The target is a BPSL0761 family protein from Pseudomonas tohonis, and this sequence may cover just one of its domains. Its site is a helical face of aromatic, aliphatic and charged side chains, together with the neighboring loops.

Target sequence: MTMPNERTRSVIQTAVFLKQLSRMGDLPASIQSEATRLLRHFPSAEEIYDLGRFEEYLENSVSSEPNRELRIHLHNRMFSSS

Starting 72-residue minibinder: PLSSEQRLVVDGYGFTLFRKLKKAREKGSKKLEEEAEKEAESIVETLKKQFPGNDLIIRVFRVIFEILKKMQ

Here is the predicted structure of the unmutated complex.
Amino acid sequence: MTMPNERTRSVIQTAVFLKQLSRMGDLPASIQSEATRLLRHFPSAEEIYDLGRFEEYLENSVSSEPNRELRIHLHNRMFSSS
Amino acid sequence: PLSSEQRLVVDGYGFTLFRKLKKAREKGSKKLEEEAEKEAESIVETLKKQFPGNDLIIRVFRVIFEILKKMQ
């Protein structure tokens, strides 16, 4: 089971890795092109931290929700705010 | 319970509205608040098309939006 801070760090570090691949001149051009393509829509660190803030706000706000299925959904965080 | 795919979709829409409402509150903009309301209704229609007959995903999204509207 991946903890939110571990997932957040992994996503941020993946962007760093893809940037390195896109600039590495001794790689096949197809690999450099694929890294560039993936980066085009890859989330920034700030966007990932905002996702963590969104999830923390929802988690902190659902304690009064009477429907169990809604509480379970809104309780499970994927990302961290820092 | 919602599937992992369904959860990711509803959270993505919720996150989009989270950022809009945060900006609306920072600017004190009633226009941006109204745009977020209109977008939320459009999202409900989109979810009905993506997941026909799934009342739970609609209810989860609506609860998320109500929670977001109370954000300080």

Binder helix 1 lies mainly against the target's Asp50, Leu51 and Phe54, while helix 3 meets its Tyr57, Leu58 and Leu70. All structures and binding outcomes here come from computation, with none measured in the laboratory. Each mutant carries swaps in the binder and is compared with the template, the best design so far.

## Mutant 1: F18L and K22N

In helix 1, Phe18 rests on the target's Arg53 and Phe54, and Lys22 forms a salt bridge with its Asp50. Swapping both leaves the ranking about the same. Leu18 keeps only Phe54 and Asn22 has no stable partner, though new contacts, including a bridge from binder Arg7 to target Glu55, may compensate.

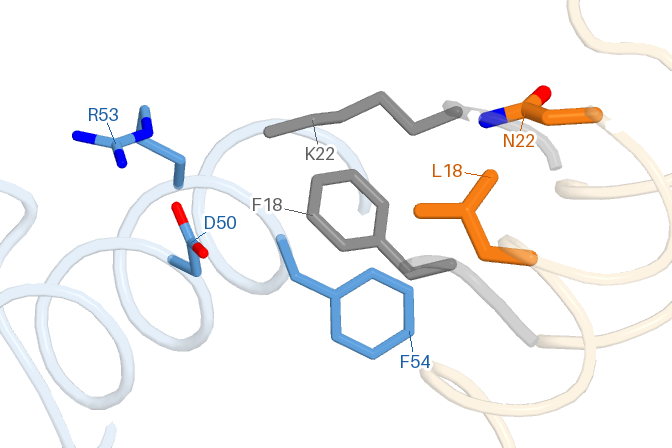
F18L and K22N beside Asp50, Arg53 and Phe54, with old side chains gray, new ones orange and target residues blue. Only one of the repeated predictions is pictured each time, with dashes for its possible hydrogen bonds; the discussion ignores those that don't recur across predictions.

## Mutant 2: I67F

Ile67, in helix 3, packs against the target's Tyr57, Leu58 and Ser61. With phenylalanine here, the mutant ranks worse. The backbone hydrogen bond to Tyr57 survives, but the ring lies on Ser61 and Leu74, perhaps a poorer fit.

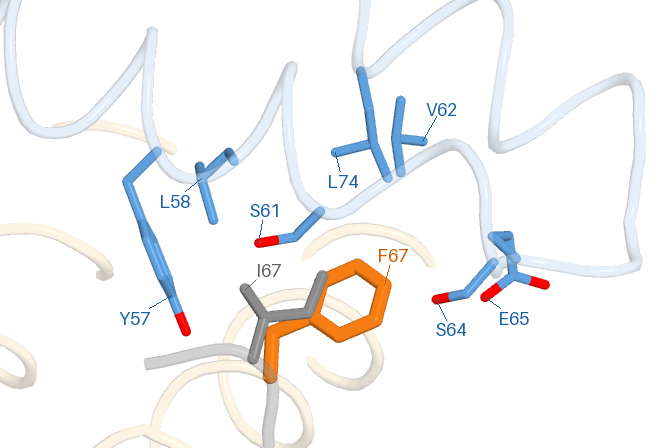
I67F among the target's Tyr57, Leu58, Ser61 and Leu74.

## Mutant 3: L68W

Neighboring Leu68 sits against the target's Phe54 and Tyr57. Tryptophan ranks far worse, and no reliable bound arrangement emerges. The large indole probably cannot fit beside these two rings.

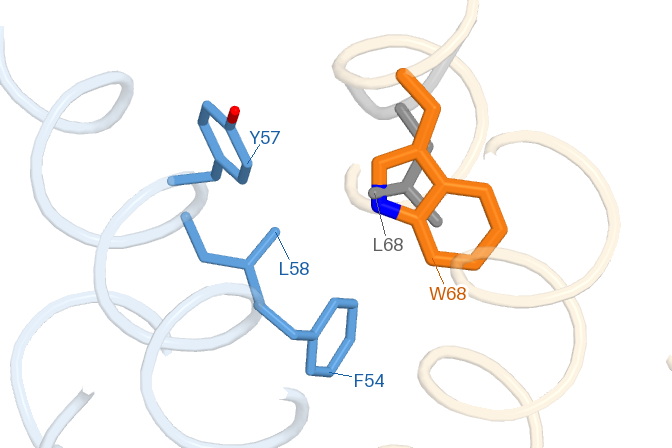
L68W with the target's Phe54, Tyr57 and Leu58.

## Mutant 4: R59I

Arg59, in helix 3, only grazes the target's Asn67 and Leu70. Isoleucine ranks about level with the template. It makes no lasting target contact, suggesting a peripheral position.

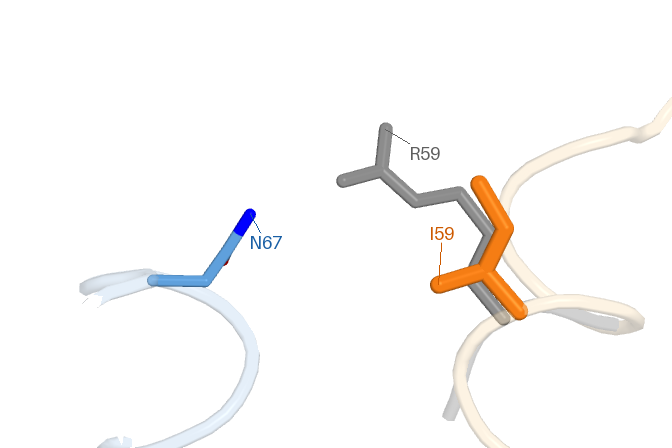
R59I near the target's Asn67.

## Mutant 5: F18L

This time Phe18, which contacts the target's Arg53 and Phe54, is swapped alone. The ranking is essentially unchanged. Leucine still covers Phe54, which may be enough, and the bridge from binder Lys22 to target Asp50 disappears without evident cost.

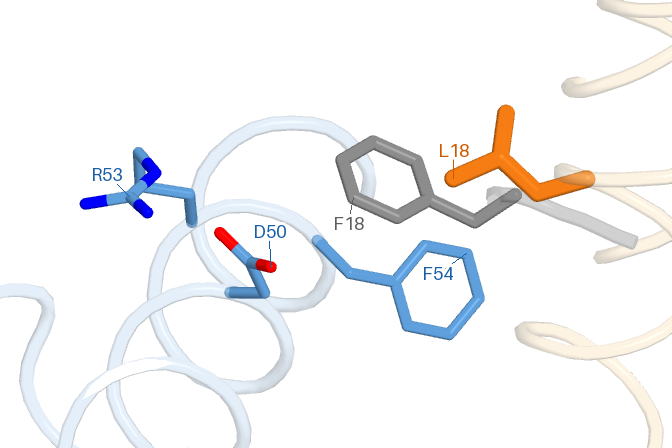
F18L beside the target's Asp50, Arg53 and Phe54.

## Mutant 6: L8Q and F15Q

In helix 1, Leu8 has no regular target partner, while Phe15 lies across the target's Asp50, Leu51 and Phe54. The double mutant ranks far worse, with no dependable placement on the target. Two polar amides may disrupt nonpolar packing at the interface or within the binder, but their effects cannot be separated.

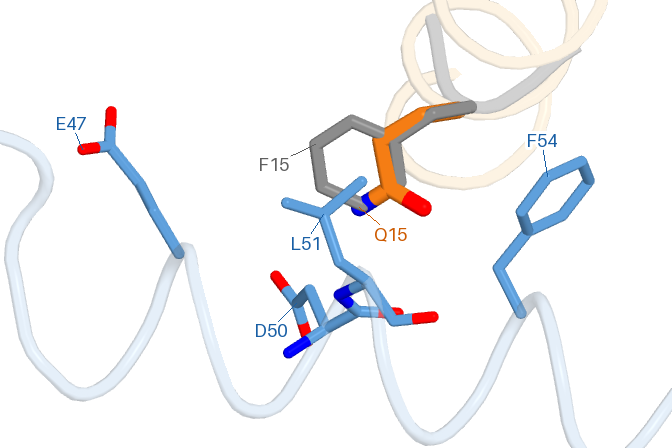
F15Q with the target's Glu47, Asp50, Leu51 and Phe54.

## Mutant 7: R7Y

Arg7, early in helix 1, touches the target's His73 and Asn76 and hydrogen bonds to the latter's backbone. Tyrosine ranks much the same. It leans on Glu69 and His73 and bonds to the Glu69 backbone, apparently trading one polar anchor for another.

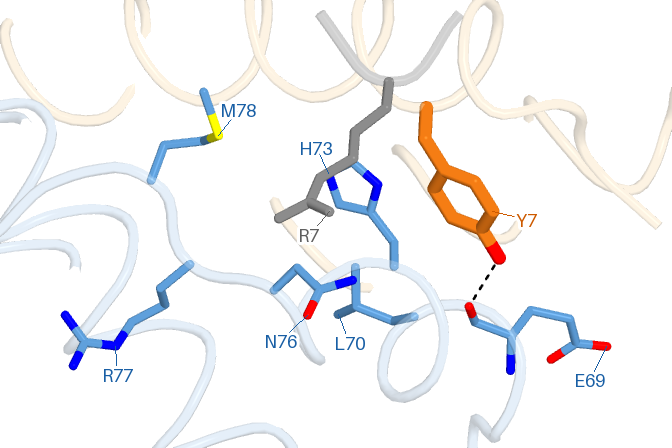
R7Y near the target's Glu69, His73 and Asn76.

## Mutant 8: F15G

Glycine removes the Phe15 ring that covers the target's Asp50, Leu51 and Phe54. The ranking hardly moves. Gly15 makes little contact, but binder Asp11 now packs against target Phe54, and binder Arg7 and Leu8 reach target Met78 and Phe79. This rearrangement may offset the lost ring.

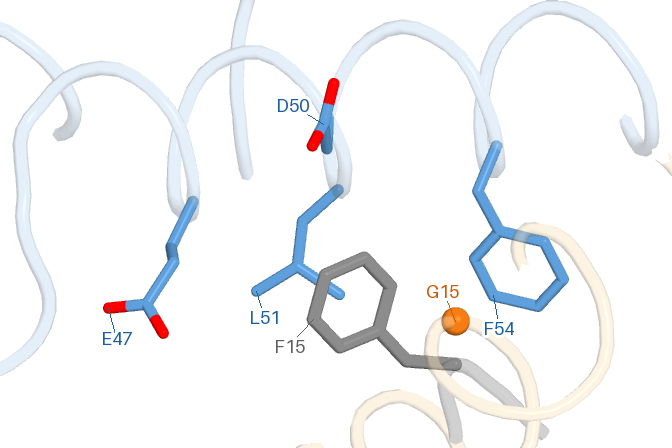
F15G beside the target's Asp50, Leu51 and Phe54.

## Mutant 9: K70M

Lys70, at the end of helix 3, just brushes the target's Tyr57. Methionine leaves the ranking about where it was. Its contact is equally faint, so the charge here seems to matter little.

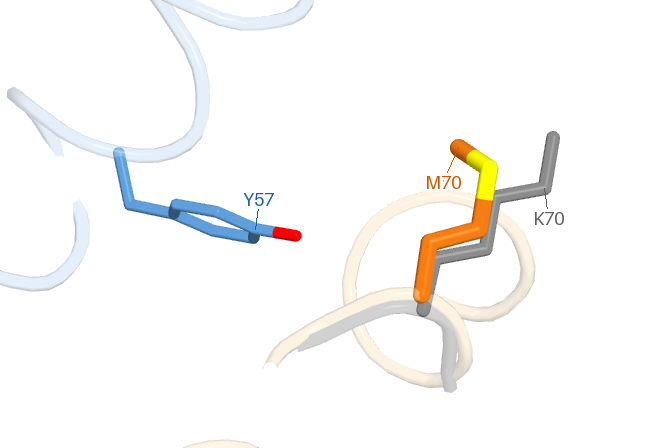
K70M near the target's Tyr57.

## Mutant 10: V63E

Val63, in helix 3, packs against the target's Leu70. The glutamate mutant ranks better and becomes the template. Glu63 scarcely reaches Leu70, so these contacts do not explain the gain, although a polar side chain may suit this edge of the site.

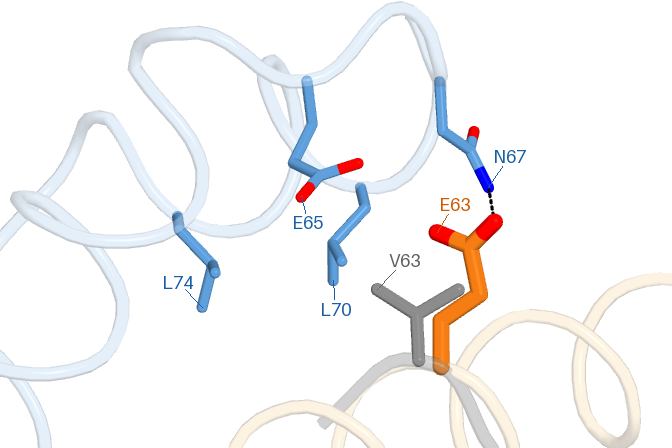
V63E among the target's Glu65, Asn67, Leu70 and Leu74.

## Mutant 11: I67W

Tryptophan replaces Ile67, which lies on the target's Tyr57, Leu58 and Ser61. The mutant ranks on a par with the template. Trp67 keeps Leu58, Ser61 and the backbone bond to Tyr57, and extends to Val62 and Glu65. Size alone is therefore unlikely to explain phenylalanine's earlier result.

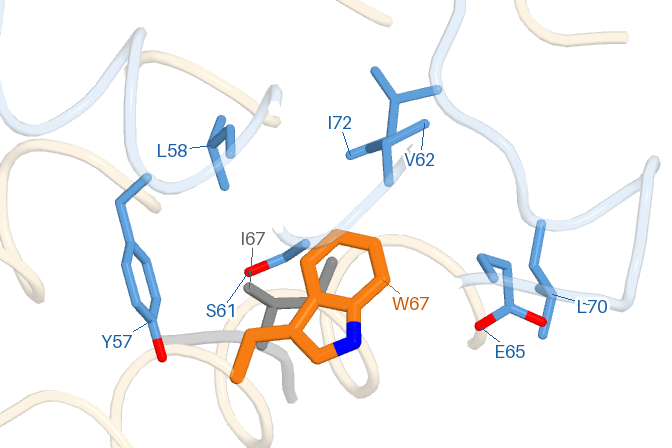
I67W with the target's Tyr57, Leu58, Ser61, Val62 and Glu65.

## Mutant 12: D11Q and F18Y

In helix 1, Asp11 hydrogen bonds to the target's His73, and Phe18 now touches its Asp50, Arg53 and Phe54. Together the swaps rank better, and both join Glu63 in the template. Gln11 packs against Leu74 and His75 and bonds to both the backbone and side chain of His75, while Tyr18 retains Arg53 and Phe54. Binder Leu2 and Arg7 also gain backbone hydrogen bonds nearby. A longer, neutral amide plausibly suits this target loop, but neither swap is tested alone.

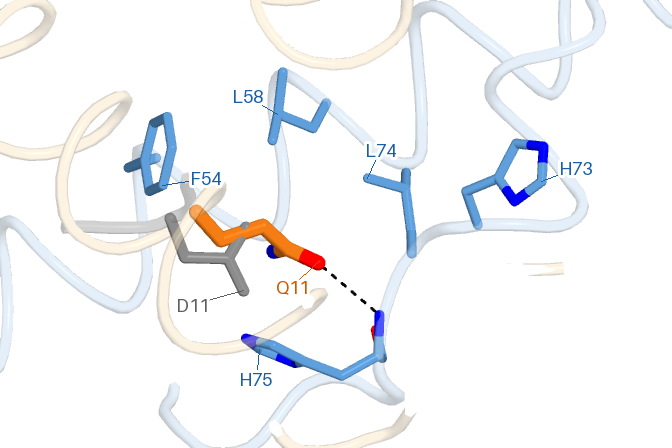
D11Q with the target's Phe54, Leu58, His73, Leu74 and His75.

## Mutant 13: K70Y

In this template, binder Lys70 sits near the target's Arg68, another positive charge. Tyrosine makes no real difference to the ranking. It merely skims the target's Tyr57, and removing the possible repulsion seems to gain little.

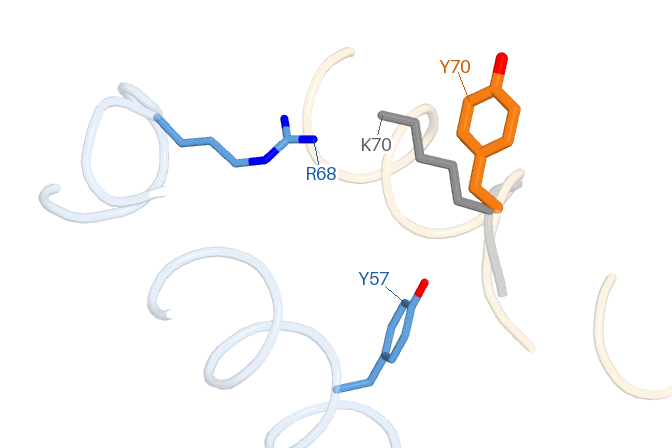
K70Y near the target's Tyr57 and Arg68.

## Mutant 14: R19N

Arg19, in helix 1, forms a salt bridge with the target's Asp50. Asparagine ranks about equally. It hardly reaches Asp50, so the bridge appears dispensable, perhaps offset by a new hydrogen bond from binder Ser4 to target His75.

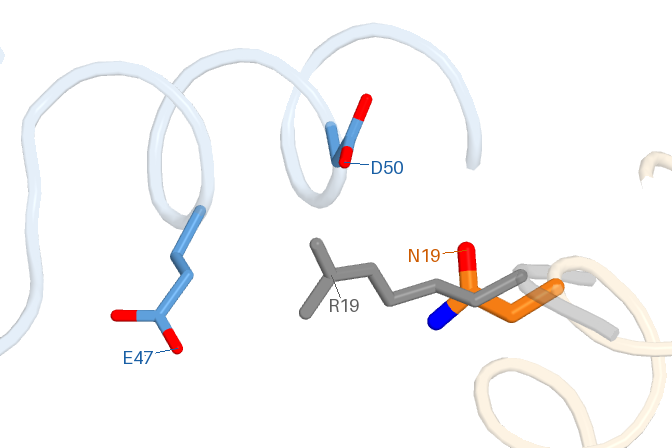
R19N beside the target's Glu47 and Asp50.

## Mutant 15: L68I

Leu68, against the target's Phe54 and Tyr57, changes to its isomer. The ranking holds steady. Ile68 loses Tyr57 but keeps Phe54, consistent with a space that accepts medium-sized aliphatic side chains.

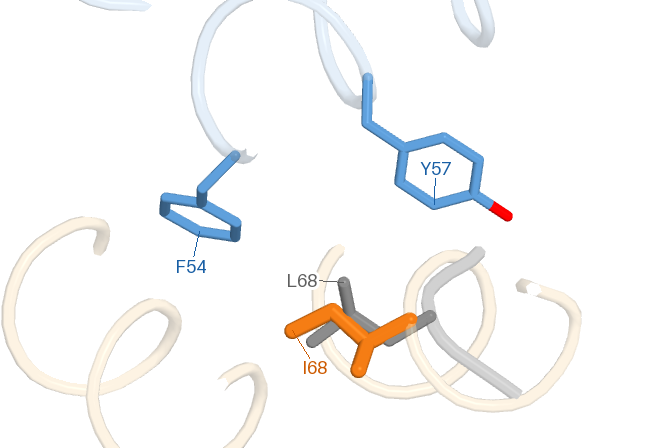
L68I with the target's Phe54 and Tyr57.

## Mutant 16: Q11L and F15V

Gln11 holds the target's Leu74 and His75, and Phe15 covers its Asp50, Leu51 and Phe54. Swapping both ranks worse. The binder shifts, leaving Leu11 on Phe54 and Glu55, and Val15 on Phe54 alone. Leucine cannot replace the amide's hydrogen bonds, a plausible cost given that glycine was tolerated at position 15, though either swap could contribute.

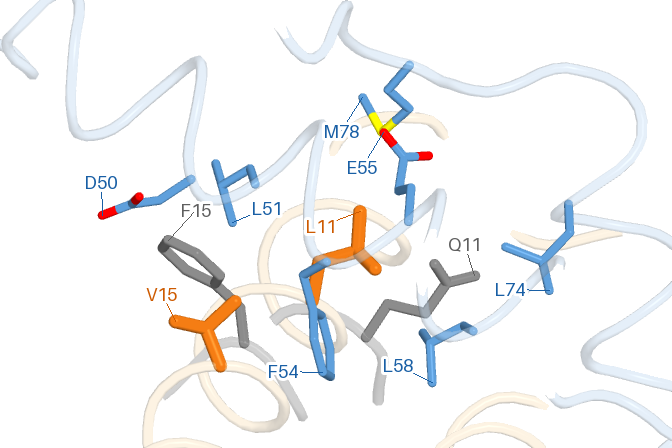
Q11L and F15V among the target's Leu51, Phe54, Glu55 and Leu74.

## Mutant 17: F15Y and I67A

Phe15 contacts the target's Asp50, Leu51 and Phe54, while Ile67 now meets its Tyr57, Ser61 and Arg68. This pair ranks worse than the template. Tyr15 keeps its partners and adds a hydrogen bond to Asp50, whereas Ala67 retains only the backbone bond to Tyr57. Lost packing at position 67 may be responsible, but binder Arg19 also loses its bridge to Asp50, and the swaps are not separated.

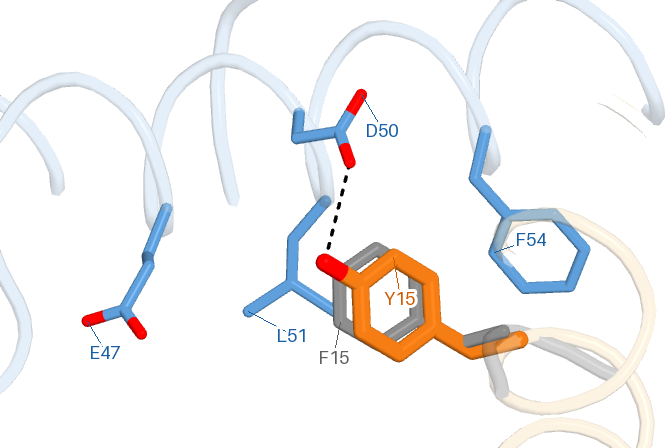
F15Y with the target's Glu47, Asp50, Leu51 and Phe54.

## Mutant 18: E63T

Glu63 now forms a salt bridge with the target's Arg68 and bonds to its Leu70 backbone, but lies near the negative Glu69. Threonine ranks better and is carried forward. Thr63 simply packs against Leu70, and binder Ile67 gains target Asn67. Threonine may combine valine's shape with some polarity while avoiding glutamate's repulsion.

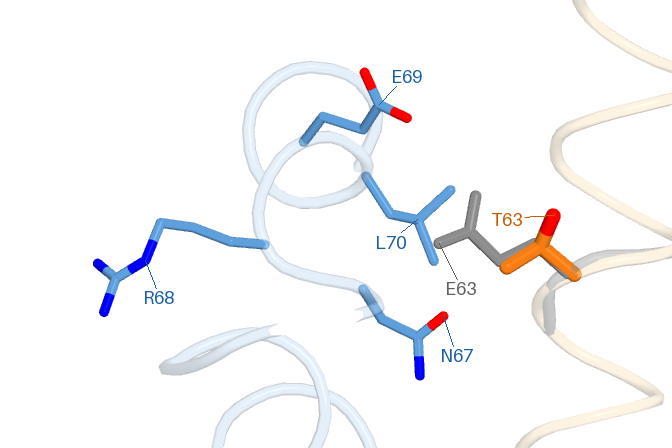
E63T among the target's Asn67, Arg68, Glu69 and Leu70.

## What the predictions favor

Mutant 18 is the best design overall. It carries D11Q, F18Y and V63T, ranks far better than the start, and has a confidently predicted interface.

Final sequence: PLSSEQRLVVQGYGFTLYRKLKKAREKGSKKLEEEAEKEAESIVETLKKQFPGNDLIIRVFRTIFEILKKMQ

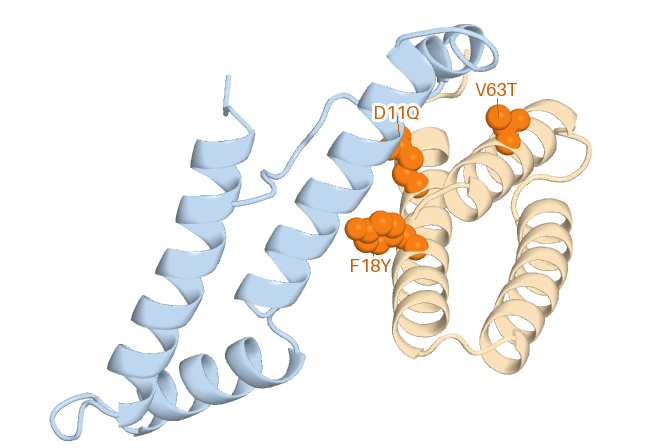
The final complex, with the target pale blue, the binder pale orange and side chains that differ from the start as orange spheres.

The predictions favor nonpolar packing on the target's Phe54, Tyr57 and Leu58, supplied by binder Ile64, Ile67, Leu68 and Met71. Position 68 suits leucine or isoleucine, and position 67 isoleucine or tryptophan. Small, polar threonine is preferred at 63, beside target Leu70.

On helix 1, the favored combination is Gln11, hydrogen bonding to target His75, with Tyr18 against target Arg53 and Phe54. Phe15 covers the target's Leu51 and Phe54, although its ring proves dispensable in the starting design. The salt bridges from binder positions 19 and 22 also appear optional, and the swaps tried at 7, 59 and 70 change little.

The predictions argue most strongly against L68W and the pair L8Q with F15Q. They also disfavor I67F, Q11L with F15V, and F15Y with I67A.